The target is a serine kinase from Parvularcula marina.

Target sequence: MTAPLLLPATTLALAVDADGPLCGIALLGPPGAGKSQTAMSLMTQCAHRRSRLISDDMSWLGVKDDRLVASAPAGMAGRIELRGTGISVVPAIERYPLSFAFRMGLTTERQPADPAPWAPLGEHGPTLPEFHWTHGRAGLIVFVRSILSGHSRRAGFDYMPAAADEG

Starting binder: EEEEEEEIKNFNFGPSSPQYKKKFREVIAEAELADGDDDLSFIKNDDDLRDFIKQLFKAEIIFRRQRRR

The predicted pose of the binder on its target:
Amino acid sequence: MTAPLLLPATTLALAVDADGPLCGIALLGPPGAGKSQTAMSLMTQCAHRRSRLISDDMSWLGVKDDRLVASAPAGMAGRIELRGTGISVVPAIERYPLSFAFRMGLTTERQPADPAPWAPLGEHGPTLPEFHWTHGRAGLIVFVRSILSGHSRRAGFDYMPAAADEG
Amino acid sequence: EEEEEEEIKNFNFGPSSPQYKKKFREVIAEAELADGDDDLSFIKNDDDLRDFIKQLFKAEIIFRRQRRR
């Protein structure tokens, strides 16, 4: 039995397709790493308009069904702070299981070949792949979108932009 | 599941590989749809590109496994 933990993380649940389960992710790293801006970009770029914020800045982490689940602290649901703009209200979801973590703000490390294990509730709690990201916010957005669209293509989704349609 | 792990082991990450070329085009398409700025400008050389593609392939396999549950 693992006690819940509150830690610095911006968490969101991203749509993969038109009606299936979302994909939860955690953005980690120091203040100023671009976590909130990245979360906002991923949500606004969602073609399915189904992506939701779990929590900005601080997230509760707990366990359900052997999965790490994120939720927002009381009074913070749907609120995201963007540098220079202030607090905005966005579509939110109360809680969602996480699948990946991305540690941002690493400027001096080479991009590791493999993700590291992330077990914020200790070695007896759930573990997620944590990517240590060194290519900045734009690269992370492309990486995340590529994961999600790769799943859609394998599930029979064959839509491509007209310019990219090749045999 | 064992087929997917074998797929990772046997994936050819060389630039002449058809699988690599296909994955690269998919990444380009996503970059063009993203928040619209630098077309993969964060990729500085061929080694960075190979690393990006390899990590993406691994992430996609992990994601597929998670979704089956």

Every structure and binding outcome here comes from computation rather than experiment.

## Round 1: position 48

The first mutation is aspartate 48 to glutamate, in the binder's third helix, where the aspartate has no stable contact with the target. The variant is predicted to be an improved binder and is carried forward. Glu48 just reaches the target's His135, and the binder's Phe42 gains packing against the target's Val142. The extra methylene may help through reach, though so light a contact is a thin explanation.

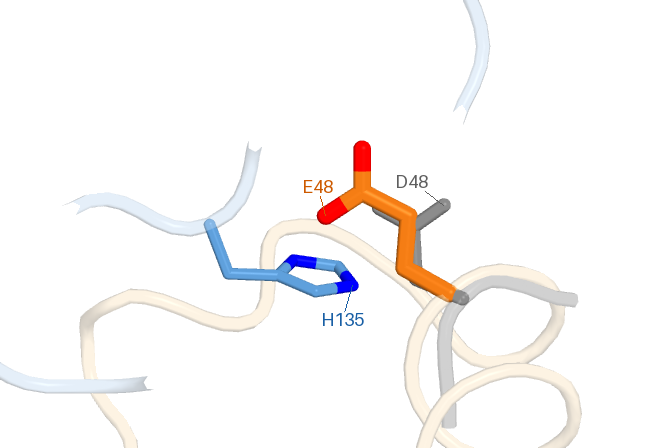
Aspartate 48 to glutamate near the target's His135, with the old side chain gray, the new one orange and target residues blue. Each close-up shows one of several predicted models, with close polar atoms joined by dashes; the text counts only contacts that most of the models share.

## Round 2: positions 31 and 40

Alanine 31 to methionine, in the second helix, is paired with leucine 40 to phenylalanine, in the following loop. Ala31 rests on the target's Val142, while Leu40 has no lasting contact. The predicted effect on binding is negative, and both are dropped. The variant cannot be placed reliably; perhaps the larger side chains crowd a close fit.

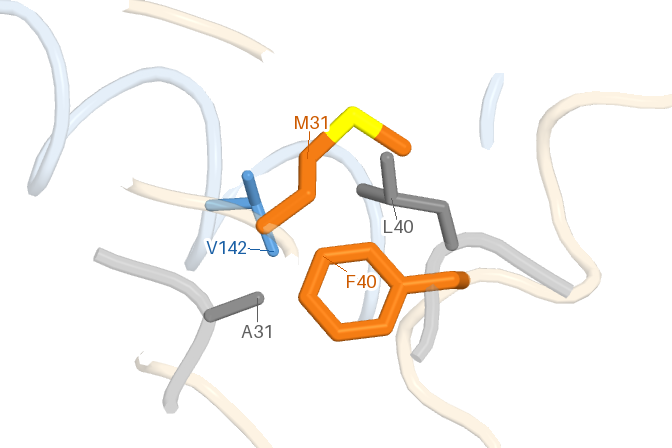
Alanine 31 to methionine and leucine 40 to phenylalanine, with the target's Val142.

## Round 3: position 52

Phenylalanine 52 to leucine alters a third-helix residue lying against the target's Trp133 and Phe143. Placed in the best design so far, it shifts predicted binding unfavorably and is not kept. No dependable pose emerges. Since leucine is also hydrophobic, this aromatic patch probably needs the ring's size and flat face.

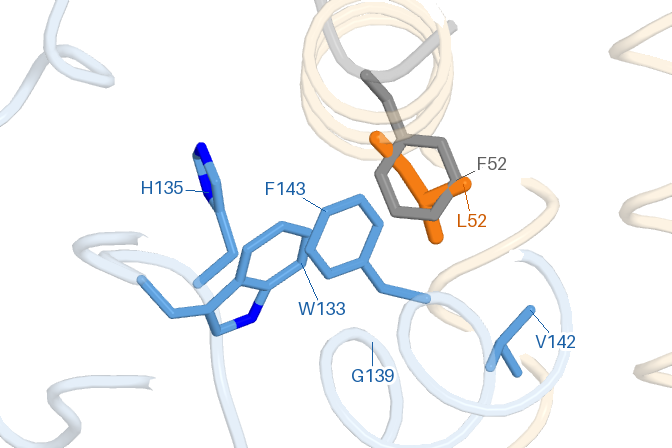
Phenylalanine 52 to leucine among the target's Trp133, His135 and Phe143.

## Round 4: positions 21, 24 and 27

The second helix takes lysine 21 to valine, phenylalanine 24 to serine and valine 27 to threonine. Only Val27 reaches the target, grazing Val142 and Ser146. The mutations severely compromise predicted affinity and are discarded. There is no trustworthy pose to inspect, but making two hydrophobic positions polar could disturb the binder's own packing.

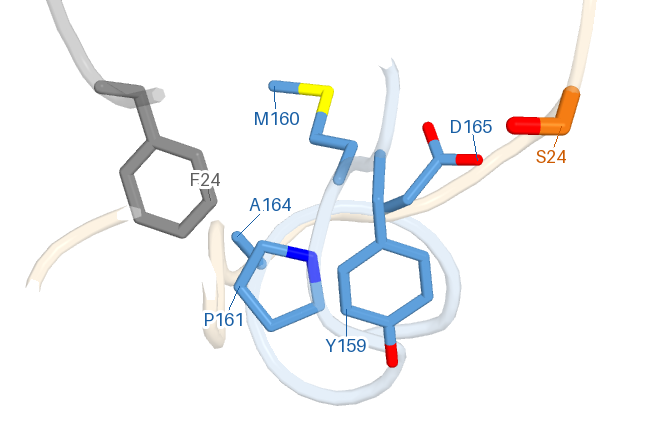
Phenylalanine 24 to serine, overlaid on the earlier design's pose, near the target's Tyr159, Met160 and Pro161.

## Round 5: positions 27, 48 and 63

This round combines valine 27 to alanine, glutamate 48 to lysine and phenylalanine 63 to tyrosine. The first two residues touch the target lightly, whereas Phe63, in the third helix, nestles among the target's Val16, Cys23, Phe100, Ile147 and His151. The variant is modelled as a compromised binder and set aside. Its placement is uncertain. Burying a hydroxyl in that largely nonpolar pocket could be costly, but the other mutations may contribute.

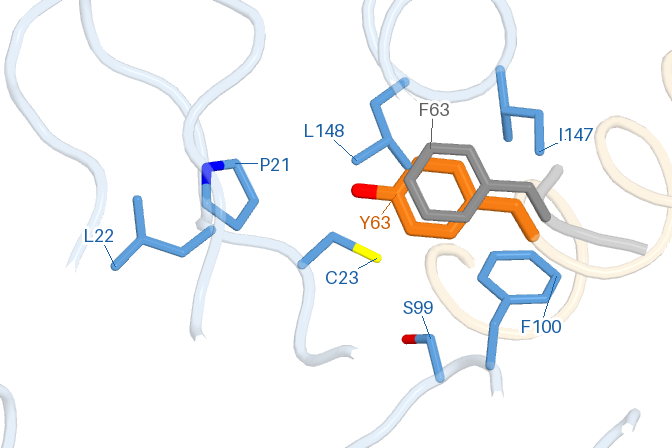
Phenylalanine 63 to tyrosine beside the target's Cys23, Phe100 and Ile147.

## Round 6: positions 30, 43 and 67

The mutations are glutamate 30 to leucine, isoleucine 43 to leucine and arginine 67 to leucine. Glu30, in the second helix, forms a salt bridge with the target's Arg145 and a hydrogen bond with Ser149. Loop residue Ile43 brushes the target's His135, and third-helix Arg67 lies against the target's Val16, Pro21 and His151, bonding to the Pro21 backbone.

The computed effect on binding is neutral, and none is kept. Leu30 still packs against the target's Arg145 and Ser146, Leu67 retains only the target's Pro21, and Leu43 loses contact. The pose shifts, and new packing elsewhere may offset the lost polar bonds.

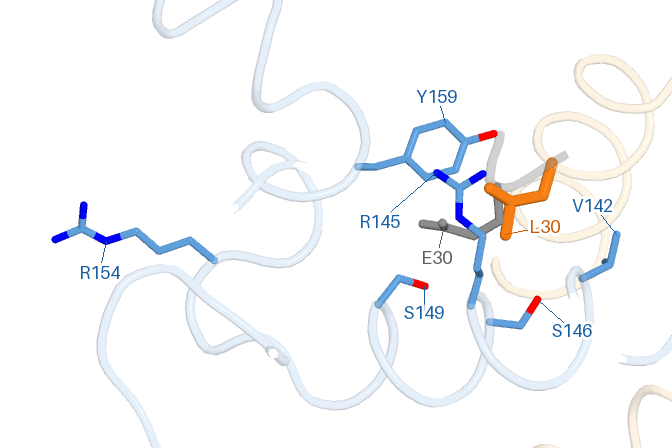
Glutamate 30 to leucine facing the target's Arg145, Ser146 and Ser149.

## Round 7: positions 23 and 60

Lysine 23 to leucine, in the second helix, accompanies glutamate 60 to lysine, in the third. Lys23 has no regular partner, and Glu60 skims the target's Ser146, Ile147 and Gly150. Added to the best design so far, the pair shifts predicted binding favorably and is retained.

In an adjusted pose, Lys60 hydrogen-bonds to the backbone of the target's Ser146 and leans on Ile147, while Leu23 makes no stable contact. Lysine can donate a bond to a carbonyl where glutamate cannot, which may help, although neither mutation is tested alone.

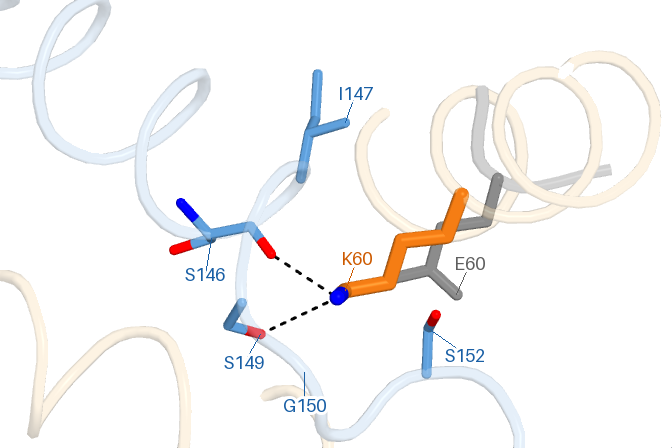
Glutamate 60 to lysine near the target's Ser146, Ile147 and Gly150.

## Round 8: positions 26 and 60

Next come glutamate 26 to histidine and lysine 60 to methionine. Glu26, in the second helix, grazes the target's Ser146, Ser149 and His151; Lys60 holds the contacts just described. The mutations boost predicted affinity, and both stay.

The pose moves again. His26 hydrogen-bonds to the target's Ser149 and Ser146 backbone, while Met60 lies against the target's His151 and bonds to it through its own backbone. Both new side chains also meet the target's Phe157 and Tyr159. A ring and a flexible nonpolar chain plausibly suit these loop aromatics better than charged groups do.

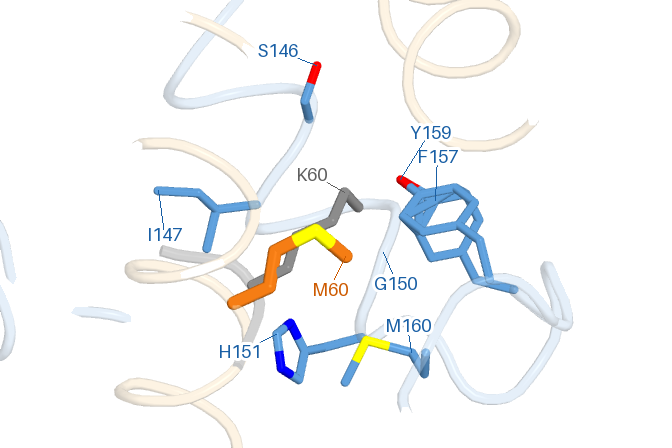
Lysine 60 to methionine among the target's His151, Phe157 and Tyr159.

## Round 9: positions 30 and 67

Glutamate 30 to leucine returns, with arginine 67 to tyrosine. Glu30 bonds to the target's Arg145 and Ser149, and the binder's Arg67 now rests on the target's His151, near the like-charged Arg153. The variant is predicted to be a weaker binder and is dropped.

Tyr67 reaches the target's Val16 and Pro21, but Leu30 keeps only packing, and the binder's His26 also loses its bond to the target's Ser149. These polar links may matter more in this pose than in round 6, though the tyrosine could share the blame.

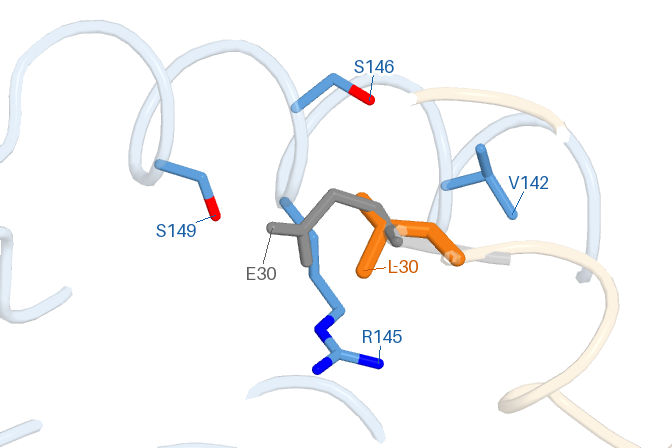
Glutamate 30 to leucine with the target's Val142, Arg145, Ser146 and Ser149.

## Round 10: positions 26 and 51

Histidine 26 to glutamine is tried with aspartate 51 to asparagine. His26 spans the target's Ser146, Ser149, Phe157 and Tyr159, and third-helix Asp51 just reaches the target's Gln111. The predicted effect on binding is neutral, so neither is adopted. Gln26 packs less widely but preserves both hydrogen bonds, which probably lets it stand in for histidine. Asn51 remains peripheral.

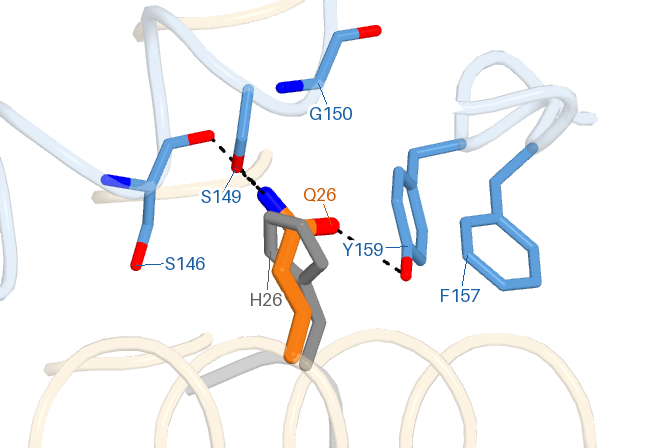
Histidine 26 to glutamine beside the target's Ser146, Ser149 and Tyr159.

## Round 11: positions 27, 52 and 67

Here valine 27 to tryptophan joins phenylalanine 52 to glutamate and arginine 67 to methionine. The old residues touch, respectively, the target's Val142 and Ser146 lightly; Trp133, His135 and Phe143; and His151. In the best design so far, the trio shifts predicted binding very unfavorably and is rejected. No convincing pose results. A charge in the aromatic patch and bulk at position 27 are both plausible causes.

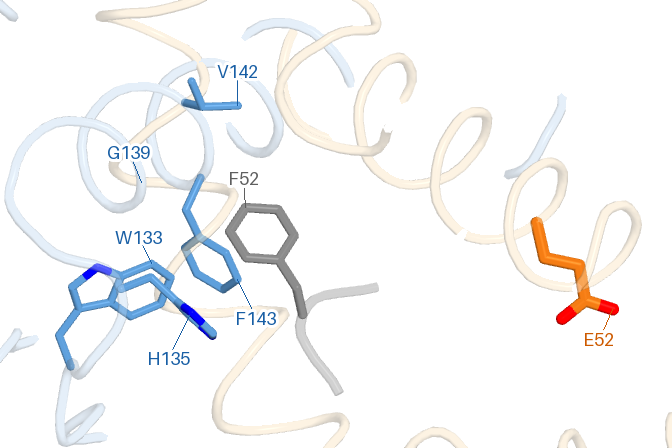
Phenylalanine 52 to glutamate, overlaid on the earlier design's pose, with the target's Trp133, His135 and Phe143.

## Round 12: position 42

Phenylalanine 42 to leucine changes a loop residue covering the target's Ala138, Gly139 and Val142. The mutation compromises predicted affinity and is not kept. Leu42 only skims the target's His135, Gly136, Ala138 and Gly139. Such small residues likely present a shallow surface that a broad ring covers better.

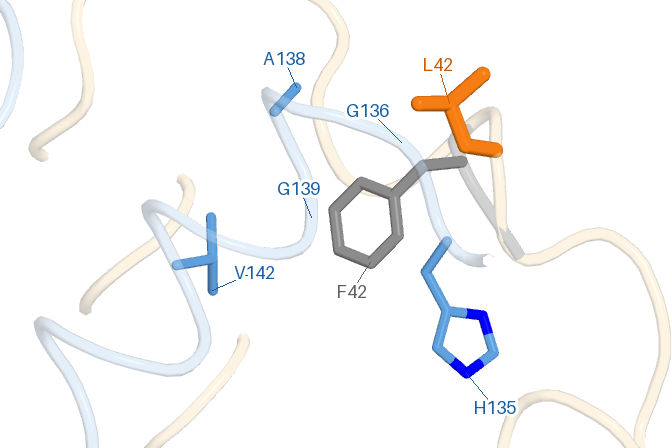
Phenylalanine 42 to leucine over the target's Ala138, Gly139 and Val142.

## Round 13: positions 51 and 59

The third helix receives aspartate 51 to glutamine and alanine 59 to methionine. Asp51 brushes the target's Gln111, while Ala59 sits among the target's Phe100, Phe131, Phe143 and Ile147. The variant is modelled as a badly compromised binder and discarded.

Gln51 stays marginal and Met59 adds the target's Phe102, but the binder's Gln55 and Lys58 lose hydrogen bonds to the target backbone at Pro112 and Ala113. Methionine probably acts as a wedge where alanine lets the helix sit close.

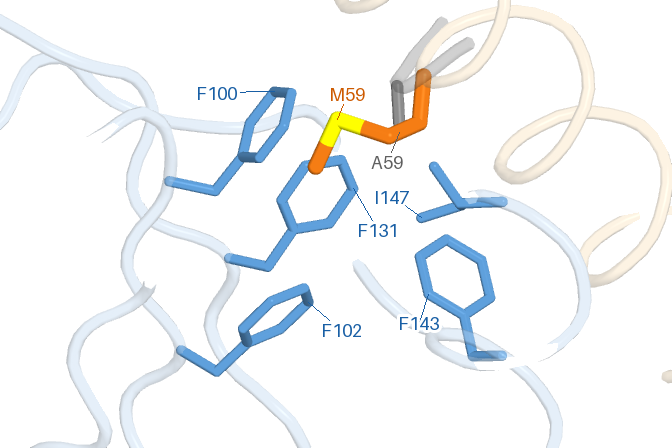
Alanine 59 to methionine among the target's Phe100, Phe102, Phe131, Phe143 and Ile147.

## Round 14: positions 7 and 27

Glutamate 7 to glycine, in the first helix, comes with valine 27 to tyrosine. Glu7 lightly touches the target's Ala163, and Val27 the target's Val142 and Ser146. The computed effect on binding is strongly negative, and both are dropped. The variant has no reliable placement. Glycine may loosen its helix, and tyrosine may not fit the space valine fills.

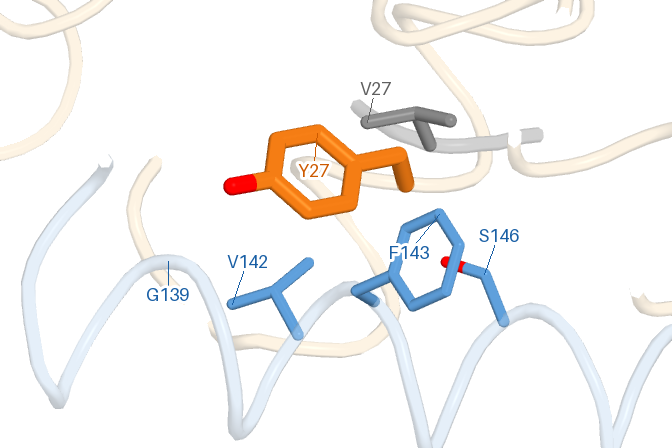
Valine 27 to tyrosine near the target's Val142, Phe143 and Ser146.

## Round 15: positions 35, 42 and 62

The mutations are aspartate 35 to histidine, phenylalanine 42 to serine and isoleucine 62 to tryptophan. Loop residue Asp35 has no stable partner, Phe42 covers the target's Ala138, Gly139 and Val142, and third-helix Ile62 meets the target's Phe100 and Pro129. Together they shift predicted binding unfavorably and are left behind.

His35 grazes the target's Gln45, Ser42 bonds to the target's His135 backbone, and Trp62 adds the target's Leu128. These gains apparently cannot repay losing the Phe42 ring and the bond from the binder's Gln66 to the target's Ser99.

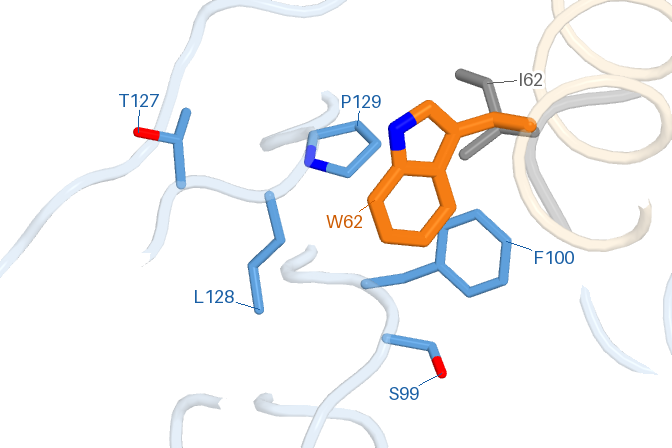
Isoleucine 62 to tryptophan beside the target's Phe100, Leu128 and Pro129.

## Round 16: positions 23, 33 and 48

This round tries leucine 23 to histidine, leucine 33 to methionine and glutamate 48 to valine. By now Leu23 lies against the target's Phe157 and Tyr159, and Glu48 against the target's His135; second-helix Leu33 brushes the target's Arg145. The mutations sharply reduce predicted affinity, and none is kept.

The pose shifts, His23 loses contact, Val48 scarcely reaches the target's His135, and Met33 remains marginal. Lost nonpolar packing at 23 and shorter reach at 48 may both contribute.

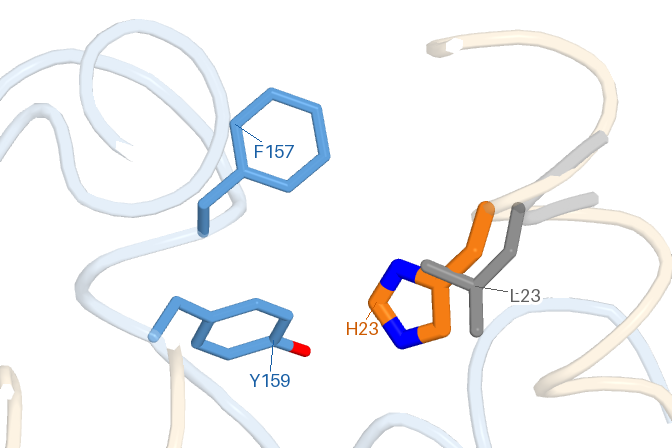
Leucine 23 to histidine with the target's Phe157 and Tyr159.

## Round 17: positions 44 and 58

Lysine 44 to leucine is paired with lysine 58 to arginine. Loop residue Lys44 has no lasting contact, while third-helix Lys58 forms a salt bridge with the target's Asp114 and bonds to the Ala113 backbone. The variant is predicted to be a poorer binder and is set aside.

Leu44 finds no partner. Arg58 keeps the bridge and meets the target's Pro115 but loses the backbone bond, suggesting that geometry matters here as well as charge.

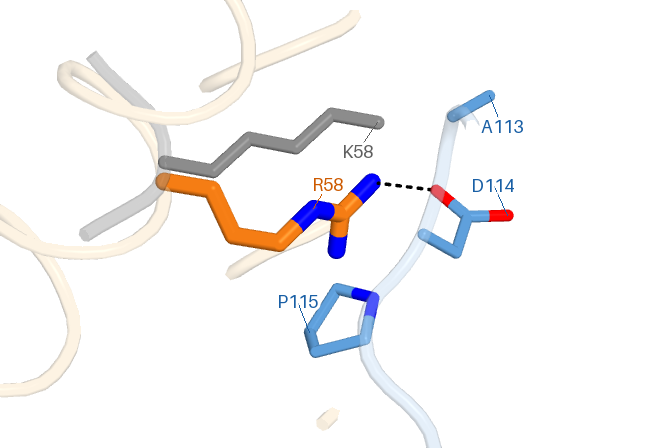
Lysine 58 to arginine near the target's Ala113, Asp114 and Pro115.

## Round 18: positions 33, 54 and 64

Leucine 33 to isoleucine comes with two third-helix mutations, lysine 54 to arginine and arginine 64 to lysine. Leu33 grazes the target's Arg145, Lys54 has no stable contact, and the Arg64 backbone bonds to the target's His151. The predicted effect on binding is positive, and all three are kept.

Ile33 now packs against the target's Arg145 and Lys64 against the target's Tyr159, while Arg54 stays free. The binder's Phe11 also gains the target's Pro161. A closer fit along that target loop may explain the gain, but no single mutation can be credited.

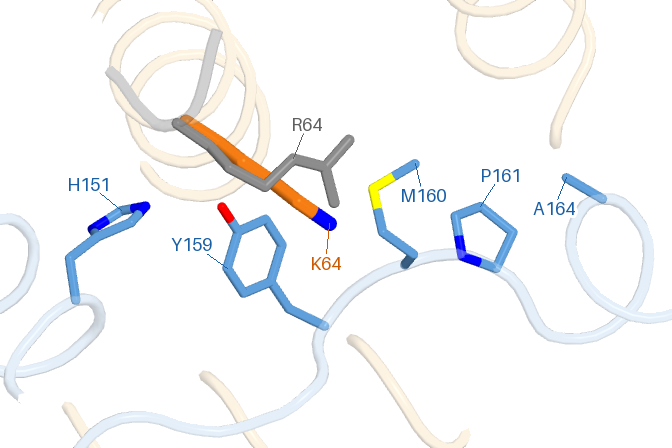
Arginine 64 to lysine near the target's His151, Tyr159 and Pro161.

## What this target wants from a binder

The best design overall comes from round 18 and is predicted to bind far better than the start. It carries Leu23, His26, Ile33, Glu48, Arg54, Met60 and Lys64.

Final binder: EEEEEEEIKNFNFGPSSPQYKKLFRHVIAEAEIADGDDDLSFIKNDDELRDFIRQLFKAMIIFKRQRRR

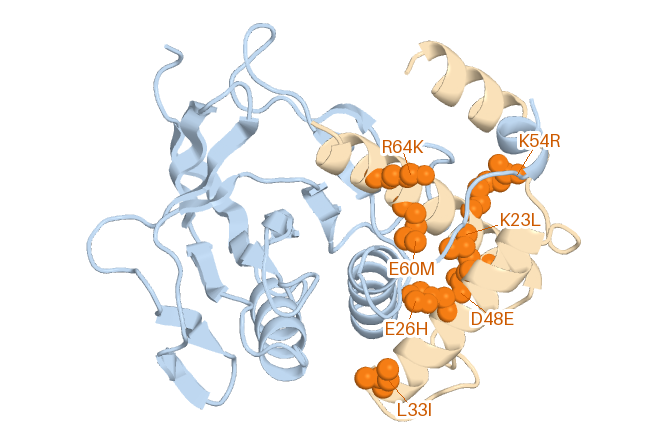
The final complex, with the target pale blue, the binder pale orange and side chains that differ from the start as orange spheres.

The predictions favor a hydrophobic center matched in size to the target. That means aromatic rings at binder positions 42 and 52, over the target's Gly139 and Trp133 respectively, since leucine alone falls short at either. With less certainty, because these changed only in combination, they favor a small Ala59, a compact Val27 and nonpolar Ile62 and Phe63.

Around that center, they favor the binder's Leu23, Met60 and Lys64 laying aliphatic chains against the target loop bearing Phe157 and Tyr159. The preferred polar rim of the binder has histidine or glutamine at 26 for hydrogen bonds, Glu48 reaching the target's His135, and Gln55 and Lys58 holding the target's Pro112 to Asp114 stretch. The case for Glu30 opposite the target's Arg145 is mixed. The predictions argue against bulk at binder positions 27 and 59, polar groups in place of the interface phenylalanines, and extra packing bought at the cost of hydrogen bonds to the target's backbone.